A phenylalanine at the start of a helix, just beyond a short proline-bearing loop, is the landmark of this site on a DUF2513 domain-containing protein from Methanosarcinaceae. The design facing it is a helical minibinder of 80 residues. All structures and binding outcomes here come from computer predictions, not experiments.

Target sequence: MNGEYIFDSRKWFLIELLSCLGKIRGITKLQKVVFLGQEELELPKLFQFDEYHYGPYSWDLSDILEDMIITGFVSEKIEYHDDGVIYTYSLANNALEEAGKIGVYIPEGKKHMLIKYSKLPMFAISEFVYQKFVHEGVTS

Starting binder: MTLAEAAVDVVENASDKTQDKLEEKESELDDPADTVVLLIALAGEEKGQEPSEALKEYLEENKDILPDAFLKAVKKEIFQ

Co-folded model of the target and the binder:
């Protein structure tokens, strides 16, 4: 069961990514970080992005993240605030032990840029995604 | 320099503490310029600067290349 789960390249990519980031706030920002990783940093195009109201979006990424939460590889922290709910994603402890191994999908030299993207305010990362999606003609 | 580029500039040296405070407040801010103002003020606080001092310093260093929306937001924050 766990061995079959681990063979999925997209799940291994998310383990590498979340290990690199530590944590990330919100599915929308995760979508944008992965998009820029594929289109700006030339990471393997494991996820297909479609055009949506709020920019490019990958349903596969959302489905895989949900599956990894359900199966216990990704931790979803929920914080309730007066003005809404904040979701934060990170690796569960057992996945952290696996994530320290050789980087297969994310070259060491590109990890800094992914971390920077994940720390940007939503408006800023959205601007860079928009510029890449519209001006470069990038589609999934 | 765009507001997004200003955000990149400030974020490169921001601590996890500054990042956490920004993310807590970000949903309350509708204007990207206000978000950048908050980020600069929080980063300045880590260096022991008052928010208005950090904003004035950033403005002095960058005033000729900053967007009008940012300049307006900085003046609003300093004079309130």
């Amino acid at each position: 069961m766990n061995g079959e789960y681990i063979f999925d390249s997209r799940k291994w990519f998310l383990i590498e990514l979340l290990s690199c980031l530590g944590k990330i706030r919100g599915i929308t920002k995760l979508q944008k970080v992965v998009f820029l990783g594929q289109e700006e940093l030339e990471l393997p195009k494991l996820f297909q992005f479609d055009e949506y109201h709020y920019g490019p979006y990958s349903w596969d990424l959302s489905d895989i993240l949900e599956d990894m939460i359900i199966t216990g590889f990704v931790s979803e922290k929920i914080e309730y605030h007066d003005d809404g709910v904040i979701y934060t994603y990170s690796l569960a402890n057992n996945a952290l032990e696996e994530a320290g191994k050789i980087g297969v999908y994310i070259p060491e030299g590109k990890k800094h840029m992914l971390i920077k993207y994940s720390k940007l305010p939503m408006f800023a990362i959205s601007e860079f995604v928009y510029q890449k999606f519209v001006h470069e003609g990038v589609t999934s | 320099m765009t507001l997004a580029e200003a955000a990149v500039d400030v974020v490169e040296n921001a601590s996890d503490k500054t990042q956490d405070k920004l993310e807590e407040k970000e949903s309350e801010l509708d204007d990207p310029a206000d978000t950048v103002v908050l980020l600069i003020a929080l980063a300045g606080e880590e260096k022991g600067q008052e928010p208005s001092e950090a904003l004035k310093e950033y403005l002095e260093e960058n005033k000729d290349i900053l967007p009008d929306a940012f300049l307006k937001a900085v003046k609003k924050e300093i004079f309130q």

At the start, the binder's L3, P32, T35 and V36 surround that phenylalanine, the target's F123. Changes are always to the binder, and each round is compared with the current lead, initially the starting design.

## Round 1

Q: The binder's E12 forms a salt bridge with the target's K116, and its E23 pairs with R25 and K29. Does predicted binding go up, go down or stay flat with E12D+E23R?

A: Down, and no reliable bound structure emerges. Aspartate shortens the reach toward K116, while arginine brings positive charge to a positive patch. Either could be responsible.

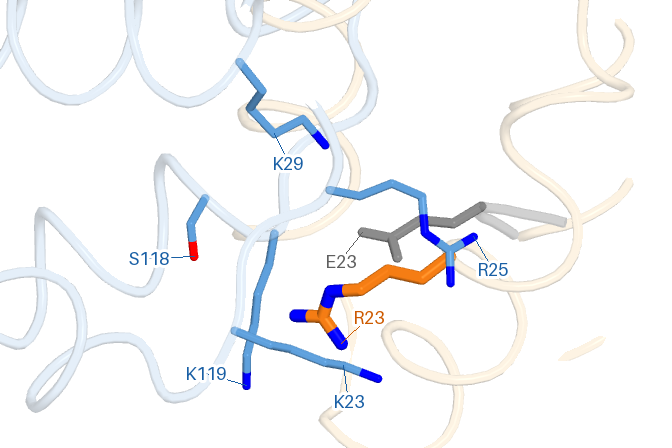
E23R is overlaid on the earlier pose near R25 and K29, with the old side chain gray, the new one orange and target residues blue. In every panel, a dashed line is a polar contact in that particular model; the discussion ignores those that don't recur across predictions.

## Round 2

Q: The binder's Q19 and E26 hydrogen-bond to the target's backbone at K119 and M122, respectively, and E26 also rests against P121. Is Q19L+E26A expected to strengthen, weaken or preserve binding?

A: It weakens it greatly, by this estimate, leaving the binder's placement uncertain. Neither new side chain can hydrogen-bond, which may matter, though their effects cannot be separated.

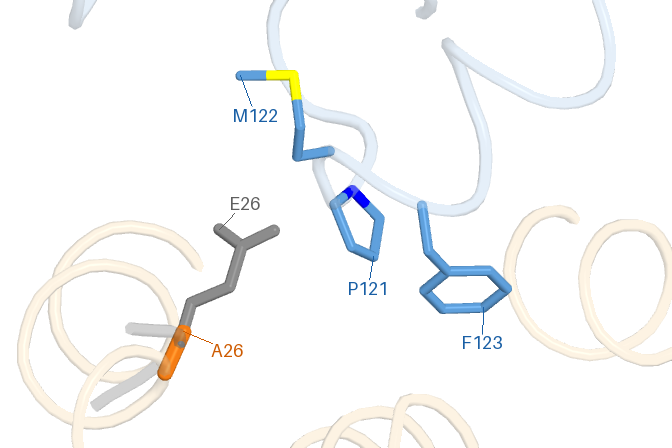
E26A is overlaid on the earlier pose beside the target's P121, M122 and F123.

## Round 3

Q: The binder's A7 lies against the target's P121, E12 pairs with K116, and E26 holds the backbone of M122. Would A7M+E12T+E26R make the binder better?

A: Probably not; it looks far worse, with no dependable model of the complex. Crowding at P121, a missing salt bridge and the charge reversal at position 26 are all plausible causes.

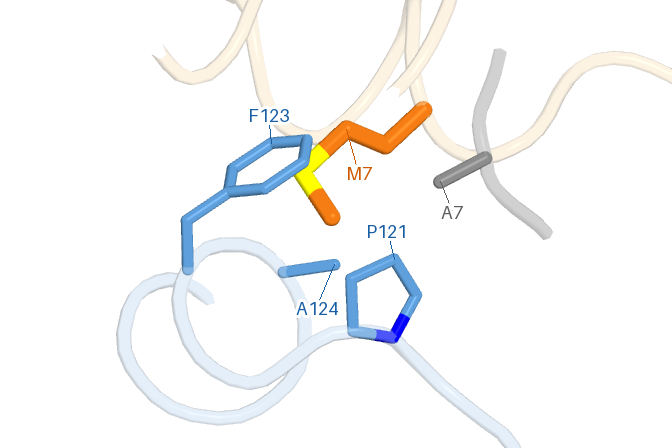
A7M is overlaid on the earlier pose near the target's P121, F123 and A124.

## Round 4

Q: The binder's E23 lies along the target's R25 and forms salt bridges with it and K29. If E23M were made, would binding suffer?

A: No, it is predicted to hold steady. Methionine still lies along R25, and the binder's D20 picks up a salt bridge to that arginine, perhaps making up for the lost charge. The current lead stays.

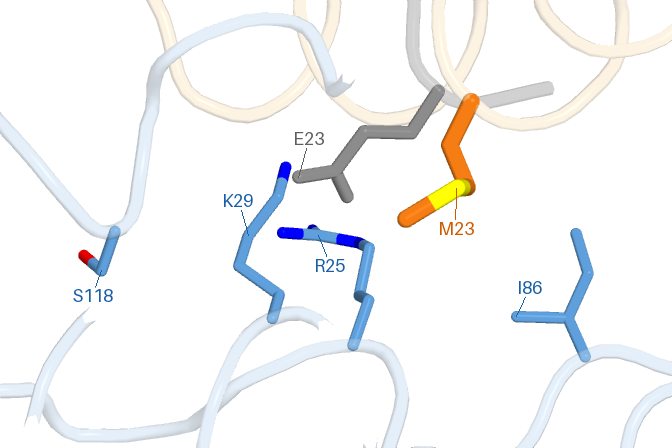
E23M is shown with the target's R25, K29, I86 and S118.

## Round 5

Q: The binder's V11 nestles against the target's K119 and L120. How is predicted binding affected by V11R?

A: Very negatively, and the binder has no convincing placement. This lone change suggests that a long, positive side chain is a poor fit beside a leucine and a lysine, where compact, nonpolar valine sits comfortably.

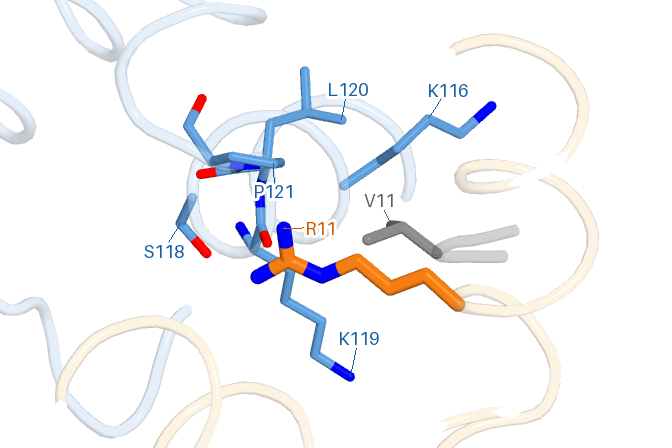
V11R is overlaid on the earlier pose among the target's K116, K119, L120 and P121.

## Round 6

Q: The binder's A7 meets the target's P121, E23 pairs with R25 and K29, and E24 only grazes R25. Up, down or flat: what is the prediction for A7I+E23Y+E24D?

A: Sharply down, without a trustworthy bound structure. Round 4 shows that the charge at position 23 can be spared, so bulk at 7 or 23 is a likelier explanation, although E24D cannot be excluded.

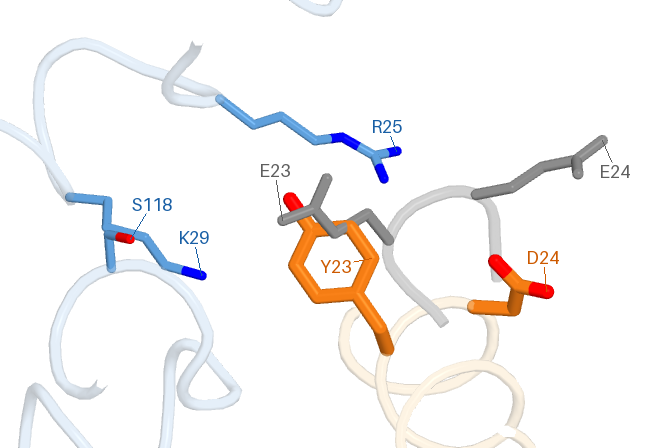
E23Y+E24D is shown with the target's R25, K29 and S118.

## Round 7

Q: The binder's Q19 touches the target's K119 and hydrogen-bonds to its backbone, while E28 brushes D83. What is your best estimate for Q19A+E28S?

A: It strengthens binding, by this estimate, and becomes the current lead. A19 keeps the contact with K119 without the hydrogen bond, and S28 makes no lasting contact. Alanine favors helices, and removing an acid near D83 may ease repulsion, but neither change is tested alone.

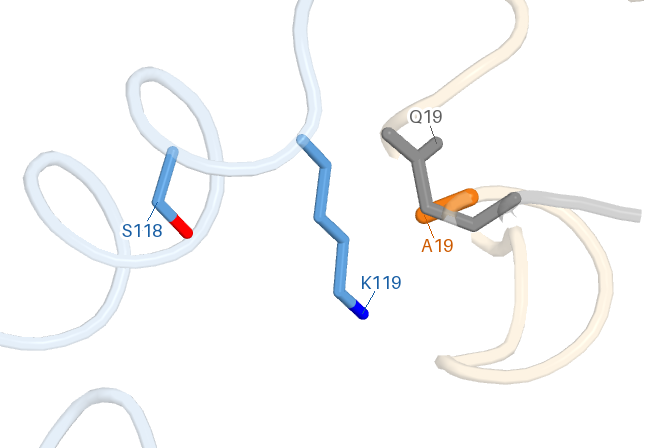
Q19A is shown beside the target's S118 and K119.

## Round 8

Q: The binder's S27 hydrogen-bonds to the target's D83. Would S27K make the binder better?

A: Probably not; it looks unchanged. K27 leans on the target's I86 instead of pairing with D83, and the binder's V8 loses a contact with K116. Position 27 seems to contribute little, and the change is not kept.

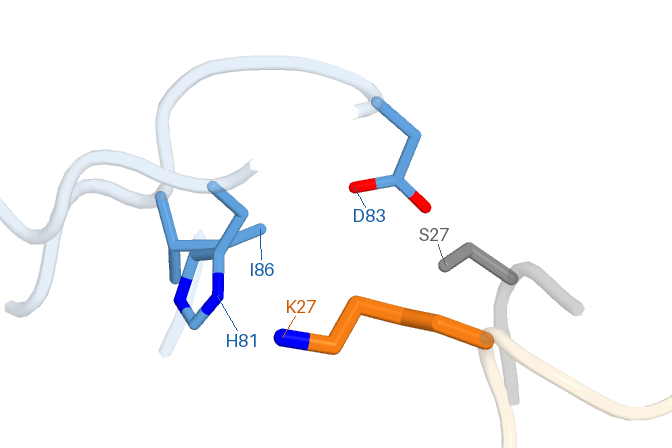
S27K is shown with the target's H81, D83 and I86.

## Round 9

Q: The binder's A14 makes a backbone hydrogen bond to the target's K119, T35 sits against P121 and F123, and D64 has no regular target partner. Would binding suffer with A14I+T35V+D64G?

A: No, it is predicted to improve, and all three changes enter the current lead. I14 keeps the backbone bond, V35 keeps both neighbors, and G64 stays off the interface. The binder loses E26's packing against M122 and S27's bond to D83. Valine replaces threonine's hydroxyl with a methyl, which may suit the two nonpolar rings, but the gain can only be assigned to the trio.

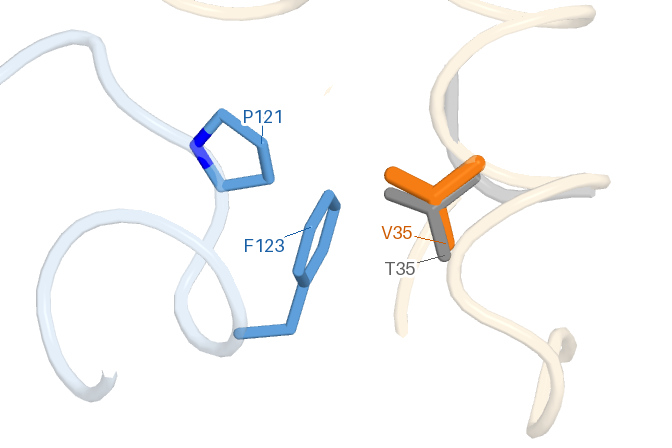
T35V is shown against the target's P121 and F123.

## Round 10

Q: The binder's E5 skims the target's F128, and A7 rests on P121. How does E5A+A7L affect modelled binding?

A: Very negatively; the complex cannot be placed with confidence. Methionine, isoleucine and now leucine at position 7 all appear in much poorer variants. That suggests little room beside P121, though each comes with other changes.

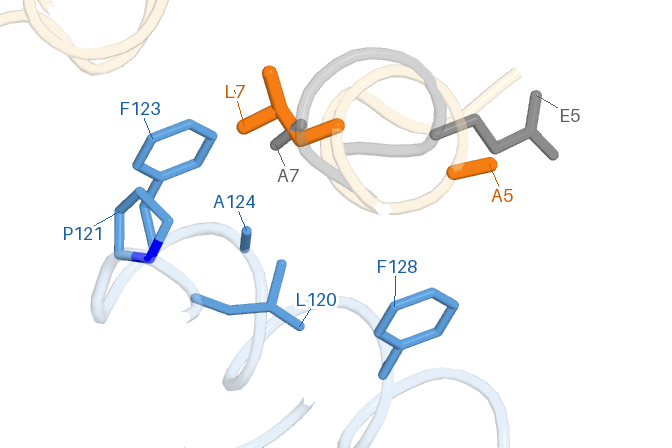
E5A+A7L is shown with the target's L120, P121, F123, A124 and F128.

## Round 11

Q: The binder's V8 contacts the target's K116, L120 and F128. Does V8L send predicted binding up, down or neither?

A: Up, and V8L joins the current lead. Leucine keeps those neighbors and also reaches the target's Y117, while the binder's E5 settles against F128 and E12 against K116. The longer side chain probably fills this largely hydrophobic patch more completely.

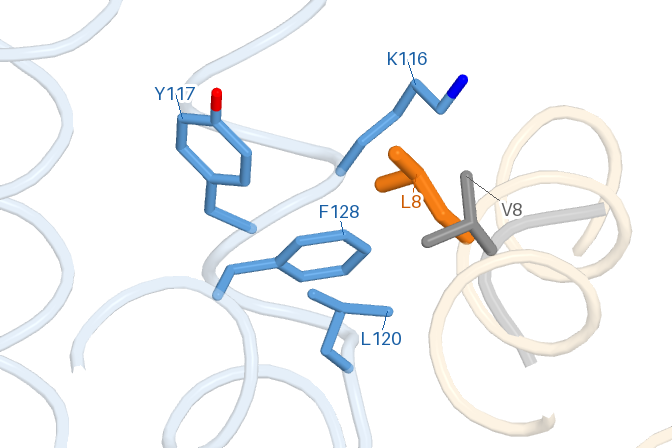
V8L is shown among the target's K116, Y117, L120 and F128.

## Round 12

Q: The binder's E12 pairs with the target's K116, A19 touches K119, and E23 pairs with R25 and K29. Does E12V+A19G+E23K strengthen, weaken or preserve binding?

A: It weakens it greatly, by this estimate. V12 hardly reaches the target's H112 and K116, G19 loses its contact, and K23 of the binder still lies along R25 but comes close to the positive K29. Lost salt bridges, repulsion and a helix loosened by glycine could all contribute.

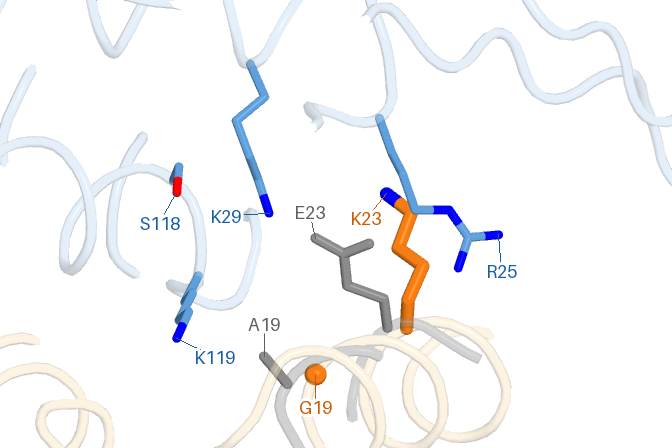
A19G+E23K is shown with the target's R25, K29, S118 and K119.

## Round 13

Q: The binder's A7 sits against the target's P121. Would A7S be an improvement?

A: Probably not; it looks about the same, so alanine stays. Serine preserves the contact with P121. Together with the bulkier variants, this suggests that size matters more here than polarity.

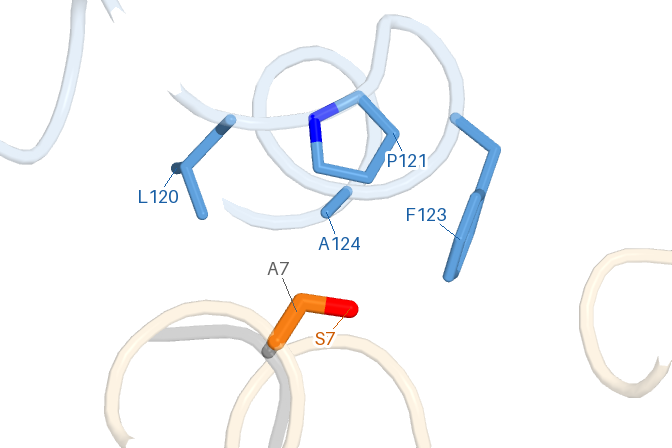
A7S is shown with the target's L120, P121, F123 and A124.

## Round 14

Q: The binder's A4 fits against the target's A124, E127 and F128. If A4S were made, would binding suffer?

A: No, it is expected to hold steady. Serine keeps all three contacts and adds a hydrogen bond to E127. The binder's E12 gains contact with H112, while E5 loses F128. The new bond may merely replace bonds to water, and the change is not kept.

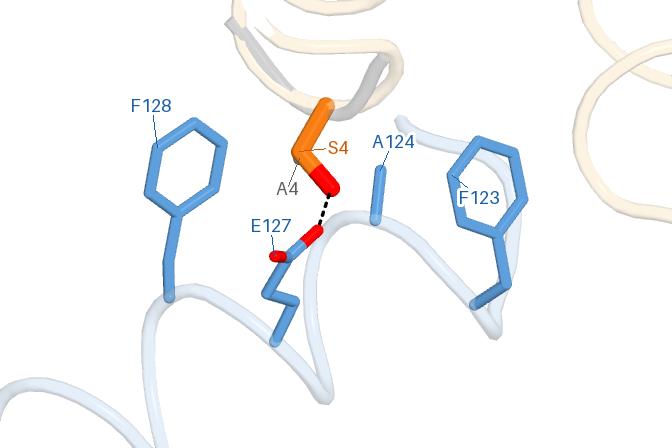
A4S is shown with the target's F123, A124, E127 and F128.

## Round 15

Q: The binder's L3 touches the target's F123, E12 pairs with K116, and E26 lies on P121 while bonding to the backbone of M122. How is predicted binding affected by L3V+E12Y+E26T?

A: Very negatively. V3 still meets F123, but Y12 touches K116 without a salt bridge, and T26 has no stable contact. The binder's E23 also loses its salt bridge to R25. The missing polar links probably matter, though no single change can be blamed.

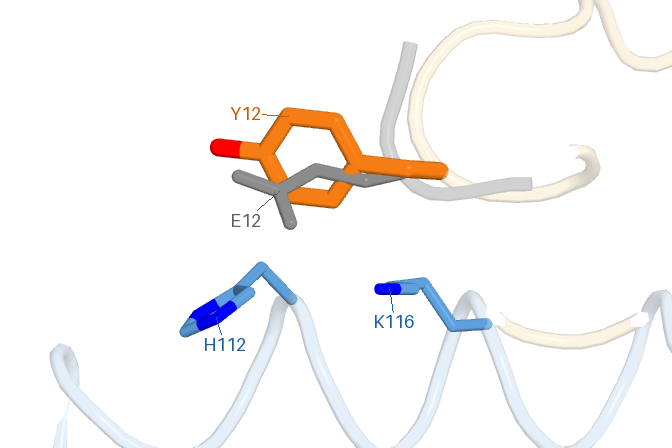
E12Y is shown beside the target's H112 and K116.

## Round 16

Q: The binder's A19 touches the target's K119, E23 pairs with R25 and K29, and E24 lightly brushes R25. Up, down or flat: what is predicted for A19F+E23D+E24M?

A: Far down. F19 still meets K119, D23 pairs only with R25, and M24 reaches the target's H81. The binder's E26 even gains contact with M122 and a bond to the backbone of F123. These contacts do not readily explain so large a drop.

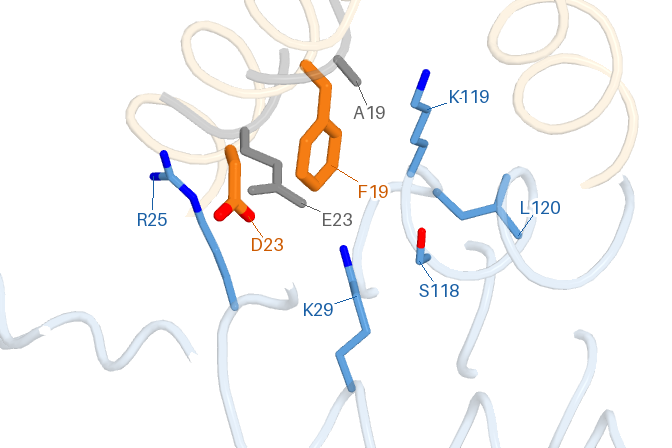
A19F+E23D is shown with the target's R25, K29, K119 and L120.

## What the target wants

The best design is the lead from round 11, carrying V8L+A14I+Q19A+E28S+T35V+D64G. It is predicted to bind far better than the start, with a confidently modelled interface.

Final binder: MTLAEAALDVVENISDKTADKLEEKESSLDDPADVVVLLIALAGEEKGQEPSEALKEYLEENKGILPDAFLKAVKKEIFQ

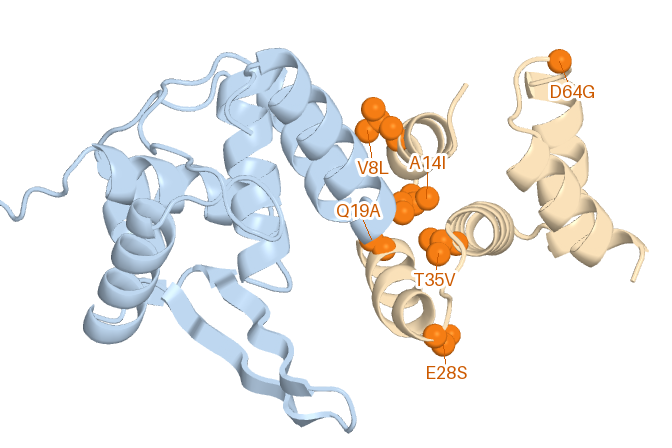
The final complex shows the target in pale blue and the binder in pale orange, with side chains that differ from the start as orange spheres.

The predictions favor a close-fitting nonpolar center. The binder's L3, P32, V35 and V36 surround the target's F123, L8 reaches Y117, L120 and F128, and V11 covers L120. Leucine at 8 is the only gain traced to a single change. Small residues suit positions 4 and 7, where alanine and serine fare alike, and the best design has alanine at 19.

Around this center, the favored design sets acids against the target's positive residues: E12 with K116, D16 with K119, D20 with K23, and E23 with R25 and K29, although methionine is tolerated at 23. E26 bonds to the target's backbone at M122. Every variant replacing E12 or E26 fares worse, but always with other changes present.

The clearest thing to avoid is arginine at 11. On evidence from combined changes only, the predictions also disfavor bulk at 7, large residues or glycine at 19, and positive charge at 23.